# Recognition of a Pedobacter HMA domain-containing protein by a nanobody

A tryptophan, set between a leucine and a proline in a loop, was the most distinctive residue of the binding site on this target, an HMA domain-containing protein from Pedobacter. The site also took in a short strand and a helix bearing two acidic side chains. All structures and binding effects described here were predicted by a model, and experiments might show something different.

Target sequence, possibly one domain of the protein: MNFIIKYQGIEEPNLEKVCSILDNHHVQILDNSLWPETALVNMEESTLGSLQQALNEWNIYPEEEYHVPSPRKKIRKSH

Starting nanobody: QVQLQESGGGLVQPGGSLRLSCAASGTPLSILLVGWYRQAPGKERELVASINSSGNTYYAESVEGRFTISRDNVKNTLYLQMNSLKPEDTAMYYCRDWTSGSWGQGTQVTVSS

Predicted starting complex, target first:
Amino acid sequence: MNFIIKYQGIEEPNLEKVCSILDNHHVQILDNSLWPETALVNMEESTLGSLQQALNEWNIYPEEEYHVPSPRKKIRKSH
Amino acid sequence: QVQLQESGGGLVQPGGSLRLSCAASGTPLSILLVGWYRQAPGKERELVASINSSGNTYYAESVEGRFTISRDNVKNTLYLQMNSLKPEDTAMYYCRDWTSGSWGQGTQVTVSS
């Protein structure tokens, strides 16, 4: 399942510790373009609780599945 | 299916320089979060430096100002330029890609008089 992790701490993150924690929880980084401030990651949903406790200066939440509504074609019969 | 191969390690005197190379295949380095770890005997592996797809770099405090991470996207090769080397930098150095979780086999750096 995909999640967003976002750093919320006051000082620079300890990336040595962060990367070790991600490795130990089998977290894969999918989008790293804004690393280390945020990343899109993949992990088992069951891992979320323990990861959140270990990364207590990070917010972790599911990737919002954005579905752009298709414009609904109105079929009108004016006859 | 990223394959990583390190080279450039060796024996060097304190104050000397080395450049490590990590040749990658299977995926362009330009889109990966990649970097260098090192492991000294009897110690845990530690993150040395990393570079993301946007060129943002990280350095461990112990190497900042002395080491420079870079990549050559044409050669698909990651580099670590190590200057002002100290005996404390003695370790096996590993290349890593965080997207695939791949590791290289390592290259030994020994700093000794």

Residues are numbered sequentially along each chain, not by an antibody scheme. At the start, the binder's CDR1 and CDR2 met the target loop from N32 to W35. Its L47, Y58 and W98 lay against the target helix, where its R96 formed a salt bridge with target D23. Each round tested one edit against the parent sequence, the best design up to that point.

## Round 1: S54->E

The edit S54->E in CDR2 decreased predicted affinity. The serine had hydrogen-bonded to the backbone of target S33, whereas the glutamate variant could not be placed reliably on the target. Glutamate is longer and lacks serine's donor hydroxyl, so it probably fitted poorly this close to the loop. The serine was kept.

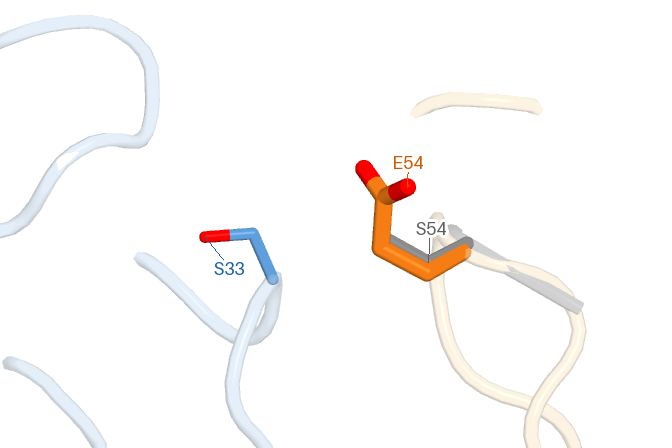
The edit S54->E beside target S33, with the old side chain in gray, the new one in orange and target residues in blue. The close-ups each come from a single predicted structure, whose polar contacts are dashed; only those that persist from model to model count as bonds in the text.

## Round 2: I31->S

With I31->S in CDR1, predicted affinity was essentially unchanged. Binder I31 had bonded to target N32 through its backbone, which a serine could in principle do equally well. The variant's binding geometry was uncertain, however, so survival of that bond could not be confirmed. The edit was not adopted.

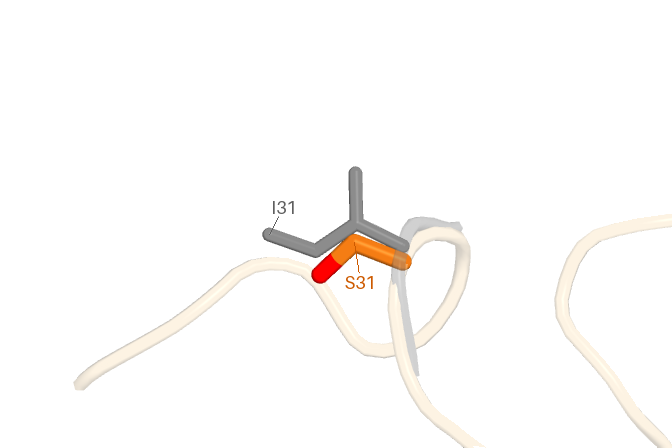
The edit I31->S, with no target residue near enough to be drawn.

## Round 3: T99->I

In CDR3, T99->I brought a predicted loss. The threonine had only grazed target Q28, I29 and N32, and no dependable arrangement emerged for the variant. Isoleucine retains the branched shape but gives up the hydroxyl and adds bulk; such faint contacts did not reveal which change mattered. The parent sequence stood.

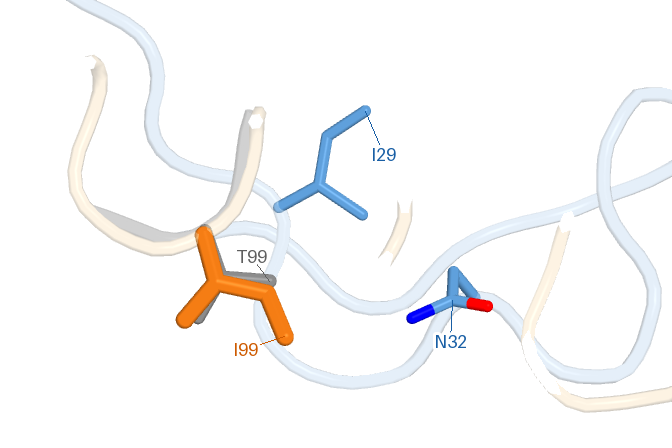
The T99->I variant laid onto the parent's pose, with target I29 and N32.

## Round 4: N56->F

Predicted affinity increased with N56->F in CDR2. The asparagine had hardly reached target W35 and P36, while the phenylalanine rested against target L15 and P36. Leucine and proline offer nonpolar surfaces that suit an aromatic ring, and bridging helix and loop in this way probably accounted for the gain.

Other contacts adjusted too. Binder Y37 gained a hydrogen bond to target D23, and binder L47 exchanged target L15 for C19. Binder N52 lost its bond to the backbone of target S33 but gained packing against target W35. F56 was carried forward.

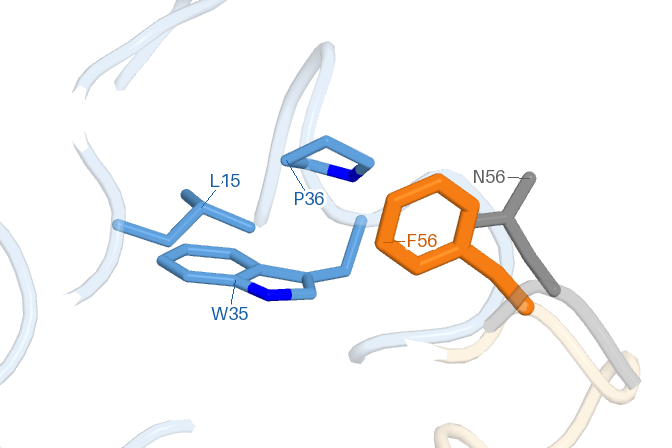
The edit N56->F among target L15, W35 and P36.

## Round 5: W98->N

The predicted effect of W98->N in CDR3 was strongly negative. In the parent sequence, the tryptophan lay against target C19 and I29, hydrogen-bonded to target D23, and paired backbone to backbone with I29. The variant had no well-defined binding mode. Asparagine can donate a hydrogen bond, but it probably lacked the reach and broad nonpolar face needed to span helix and strand. W98 stayed.

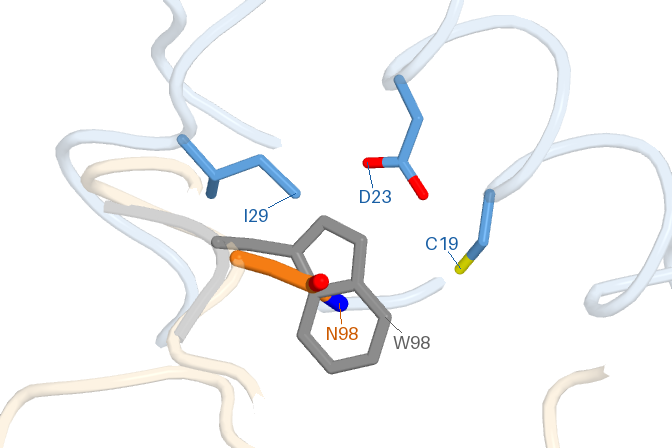
The W98->N variant superimposed on the parent's pose, with target C19, D23 and I29.

## Round 6: S53->L

The CDR2 edit S53->L produced a large predicted loss. Serine had hydrogen-bonded to target N32 through both its backbone and its side chain. With leucine, the binder's position became uncertain. The likely cause was the removal of a hydroxyl and the arrival of nonpolar bulk at a close polar contact. The edit was discarded.

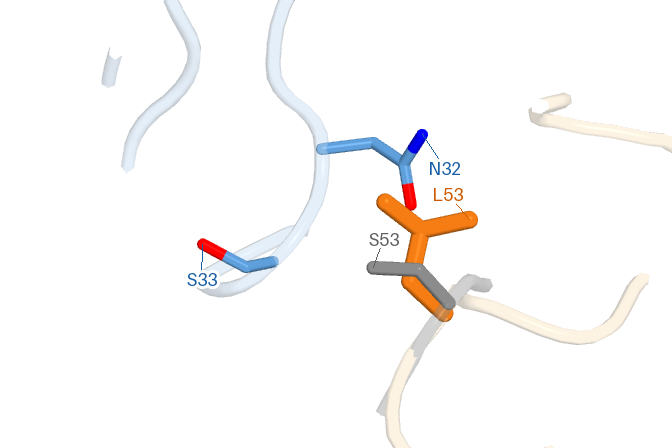
The S53->L variant laid onto the parent's pose, beside target N32 and S33.

## Round 7: T99->I

When T99->I was tried on the parent sequence containing F56, predicted affinity decreased sharply. In this background the threonine hydrogen-bonded to the backbone of target I29, which an isoleucine side chain cannot do. The variant again lacked a reliable placement. Having that bond to lose may explain why the penalty exceeded the one in round 3. T99 was retained.

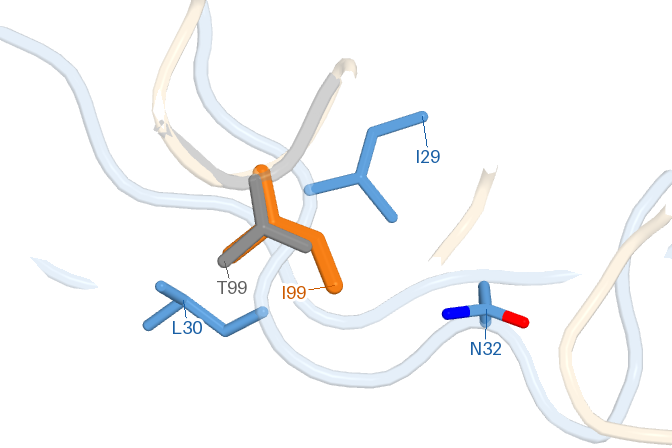
The T99->I variant overlaid on the parent's pose, with target I29, L30 and N32.

## Round 8: G101->L

G101->L in CDR3 gave a large predicted gain. Glycine had made no consistent contact with the target, whereas leucine lay along target H26, V27 and Q28. The backbone of binder T99 also gained a hydrogen bond to target Q28. Even polar residues present carbon surfaces for packing, and covering them may have both extended the interface and steadied CDR3 against the strand. L101 entered the parent sequence.

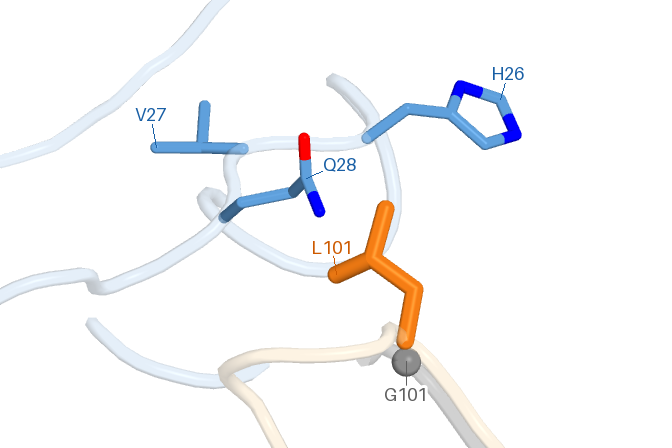
The edit G101->L alongside target H26, V27 and Q28.

## Round 9: L101->R

At the same position, L101->R had a strongly negative predicted effect. Arginine still touched target H26, V27 and Q28, and it added a hydrogen bond to the backbone of H26, so the contacts alone did not explain the result. Restraining a flexible, charged side chain and partly stripping it of water may have cost more than the bond returned. Leucine remained.

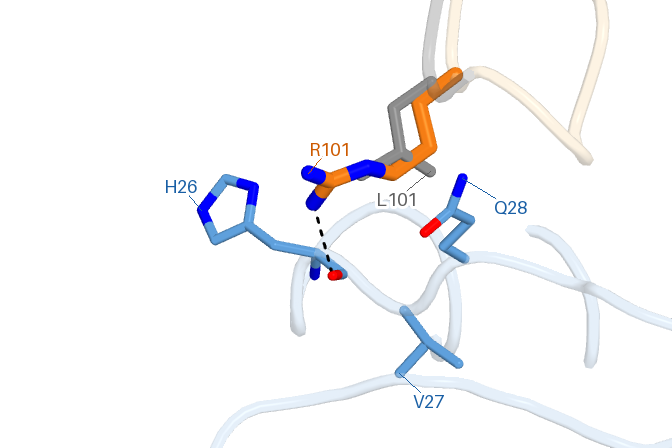
The edit L101->R next to target H26, V27 and Q28.

## Round 10: L33->G

After L33->G in CDR1, predicted affinity decreased steeply. The binder's leucine had nestled against target N32 and W35, and without it no trustworthy complex was obtained. Glycine probably left a gap beside the target's tryptophan and may also have loosened the binder's own backbone. The parent sequence was unchanged.

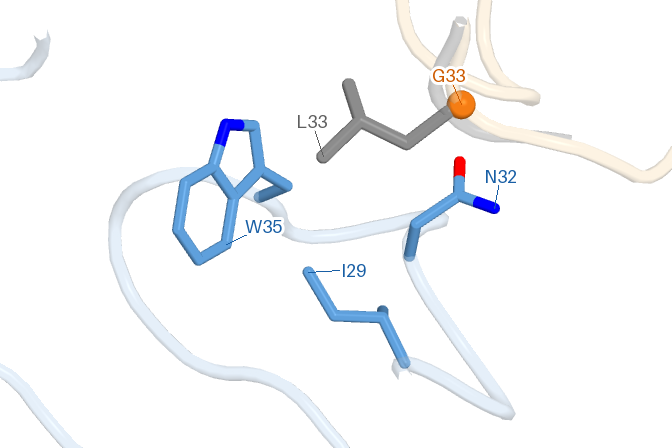
The L33->G variant laid onto the parent's pose, with target I29, N32 and W35.

## Round 11: S100->G

The edit S100->G in CDR3 led to a large predicted loss. The serine had merely brushed target Q28, too slight a contact to explain the outcome, and the variant's docking was unresolved. Added flexibility was one possible cause, since this residue sat between binder T99 and L101, both of which engaged the target strand. Serine was kept.

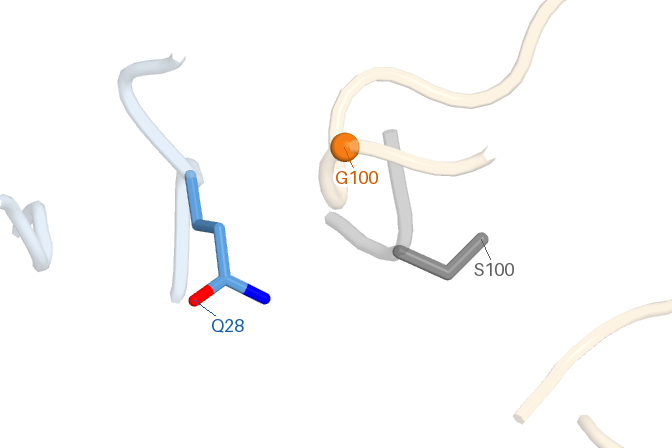
The S100->G variant superimposed on the parent's pose, near target Q28.

## Round 12: L32->H

For L32->H in CDR1, the predicted effect was strongly positive. Histidine, like leucine before it, made only glancing contact with target N32. Elsewhere, binder L33 gained packing against target I29, while binder L101 lost its contact with target H26. The histidine's own contacts did not account for the gain, which may have come indirectly from a better seating of its neighbor L33. H32 was carried forward.

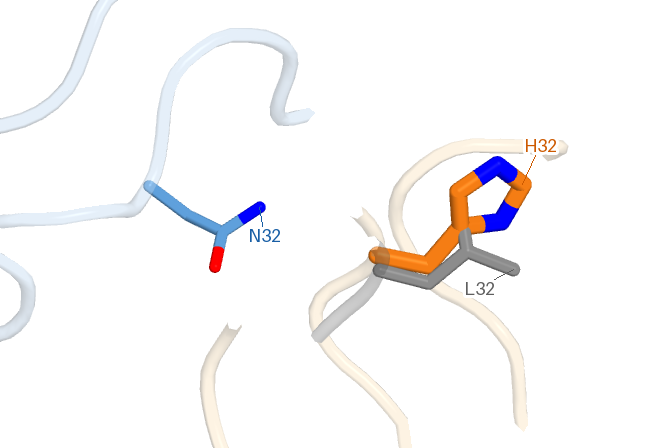
The edit L32->H near target N32.

## Round 13: N52->V

N52->V in CDR2 greatly decreased predicted affinity. Asparagine had hydrogen-bonded to the backbone of target N32 and W35 while also leaning on W35. Valine preserved only the packing. Three other binder residues lost contacts as well: L33 with target I29, S54 with target S33, and F56 with target L15. The amide thus appeared to align a wider stretch of the interface, and it was retained.

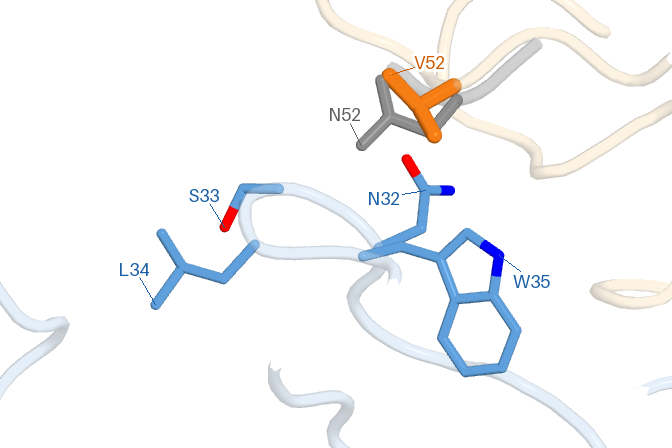
The edit N52->V facing target N32, S33, L34 and W35.

## Round 14: S54->Q

The edit S54->Q caused a large predicted loss. The serine's bond to the backbone of target S33 disappeared, glutamine found no lasting partner, and the binder shifted on the target. Because glutamine is neutral, the result suggested that glutamate's charge had not been the only difficulty in round 1. The edit was dropped.

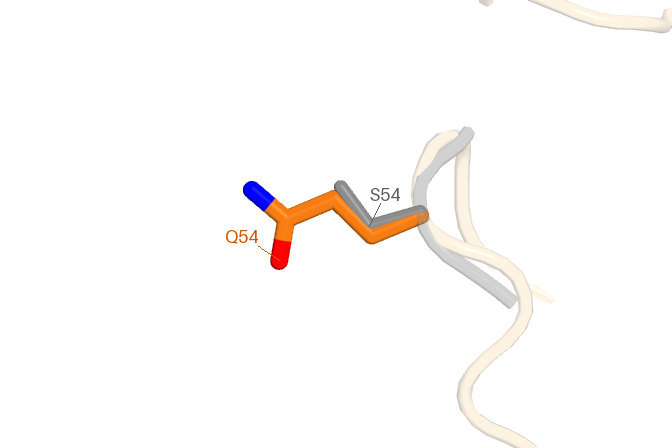
The edit S54->Q with the parent laid onto the new pose, and no target residue close enough to be drawn.

## Round 15: S54->D

With S54->D, the predicted effect was strongly negative. Aspartate lost the bond to target S33 and made no stable contact in its place, and the binder again moved. All three replacements tried here were larger than serine and lacked its hydroxyl, which pointed to a need for a compact hydrogen-bonding group. S54 stayed in the parent sequence.

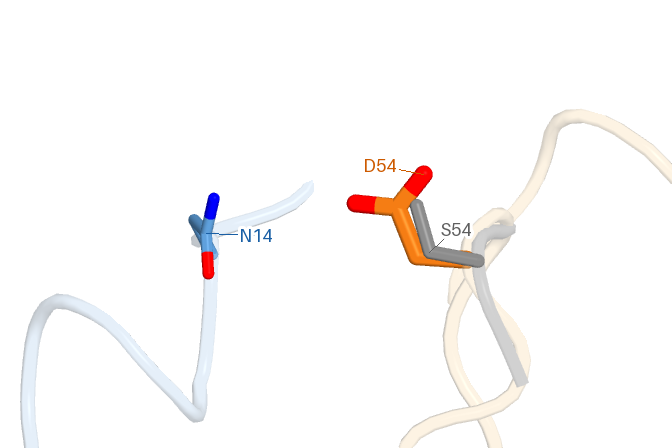
The edit S54->D with the parent laid onto the new pose, showing target N14.

## Round 16: S100->T

S100->T left predicted affinity about where it was. Threonine skimmed target Q28 as serine had, and binder L101 regained its packing against target H26 without evident benefit. Taken with the glycine result, this suggested that position 100 mattered more for the shape of CDR3 than for direct contact. The edit was not taken up.

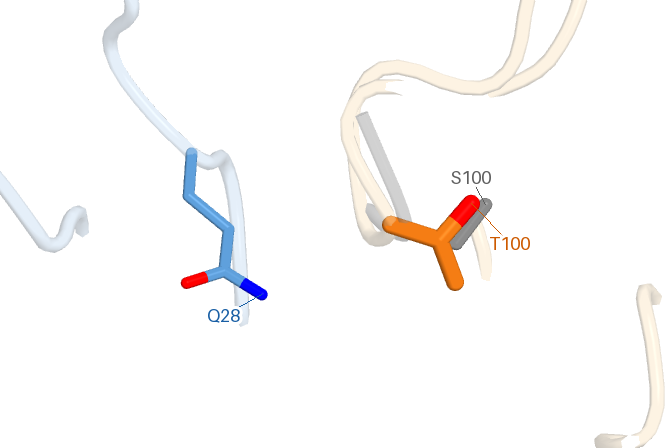
The edit S100->T beside target Q28.

## Round 17: T99->Q

The CDR3 edit T99->Q resulted in a large predicted loss. Threonine had bonded through its backbone to target Q28 and through its hydroxyl to the backbone of target I29. The glutamine variant could not be positioned with confidence. Since a longer polar residue and a branched nonpolar one had both fared poorly, the position seemed to favor a hydroxyl close to the main chain. Threonine was kept.

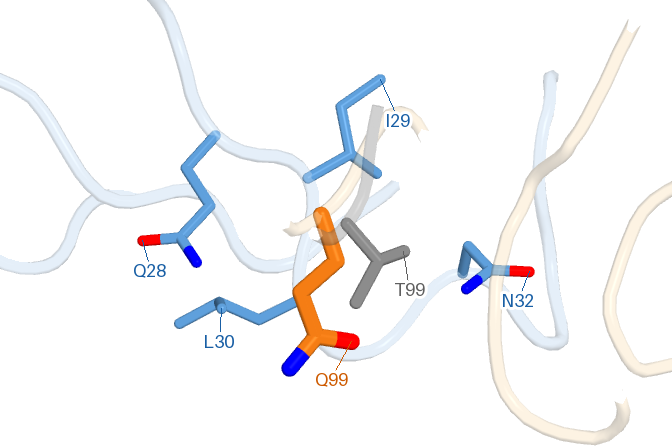
The T99->Q variant laid onto the parent's pose, with target Q28, I29, L30 and N32.

## The final design and the target's preferences

The best design combined N56->F, G101->L and L32->H. It showed a large predicted gain over the starting nanobody, and its interface was modelled with confidence.

Final sequence: QVQLQESGGGLVQPGGSLRLSCAASGTPLSIHLVGWYRQAPGKERELVASINSSGFTYYAESVEGRFTISRDNVKNTLYLQMNSLKPEDTAMYYCRDWTSLSWGQGTQVTVSS

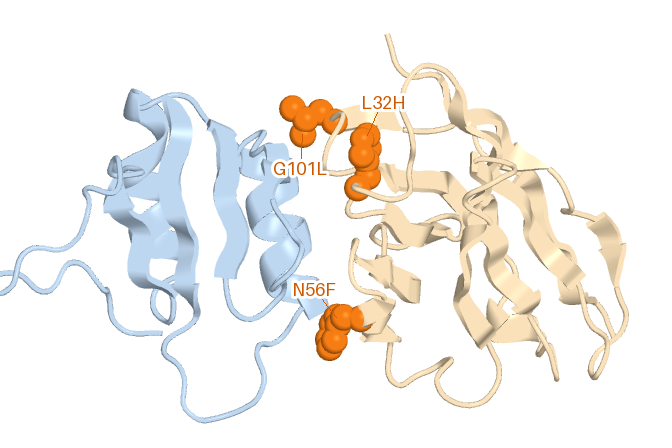
The whole final complex, with the target in pale blue, the binder in pale orange and the side chains that differ from the start as orange spheres.

At the target loop from N32 to W35, the predictions favored short polar side chains on the binder: asparagine at 52 and serine at both 53 and 54. Around these they favored nonpolar packing, with binder L33 against target I29, N32 and W35, and binder F56 across target L15 and P36. Histidine was preferred to leucine at binder position 32, apparently for an indirect reason.

Along the target strand, the predictions favored the broad ring of binder W98, the hydroxyl of T99, serine or threonine at 100, and leucine at 101. On the helix, target D23 was held by binder Y37, R96 and W98, although only the last was tested by an edit.

The changes to avoid, on these predictions, were glycine at binder positions 33, 100 or 101, arginine at 101, a small polar residue at 98, and nonpolar or longer replacements for the short hydrogen-bonding side chains at 52, 53, 54 and 99.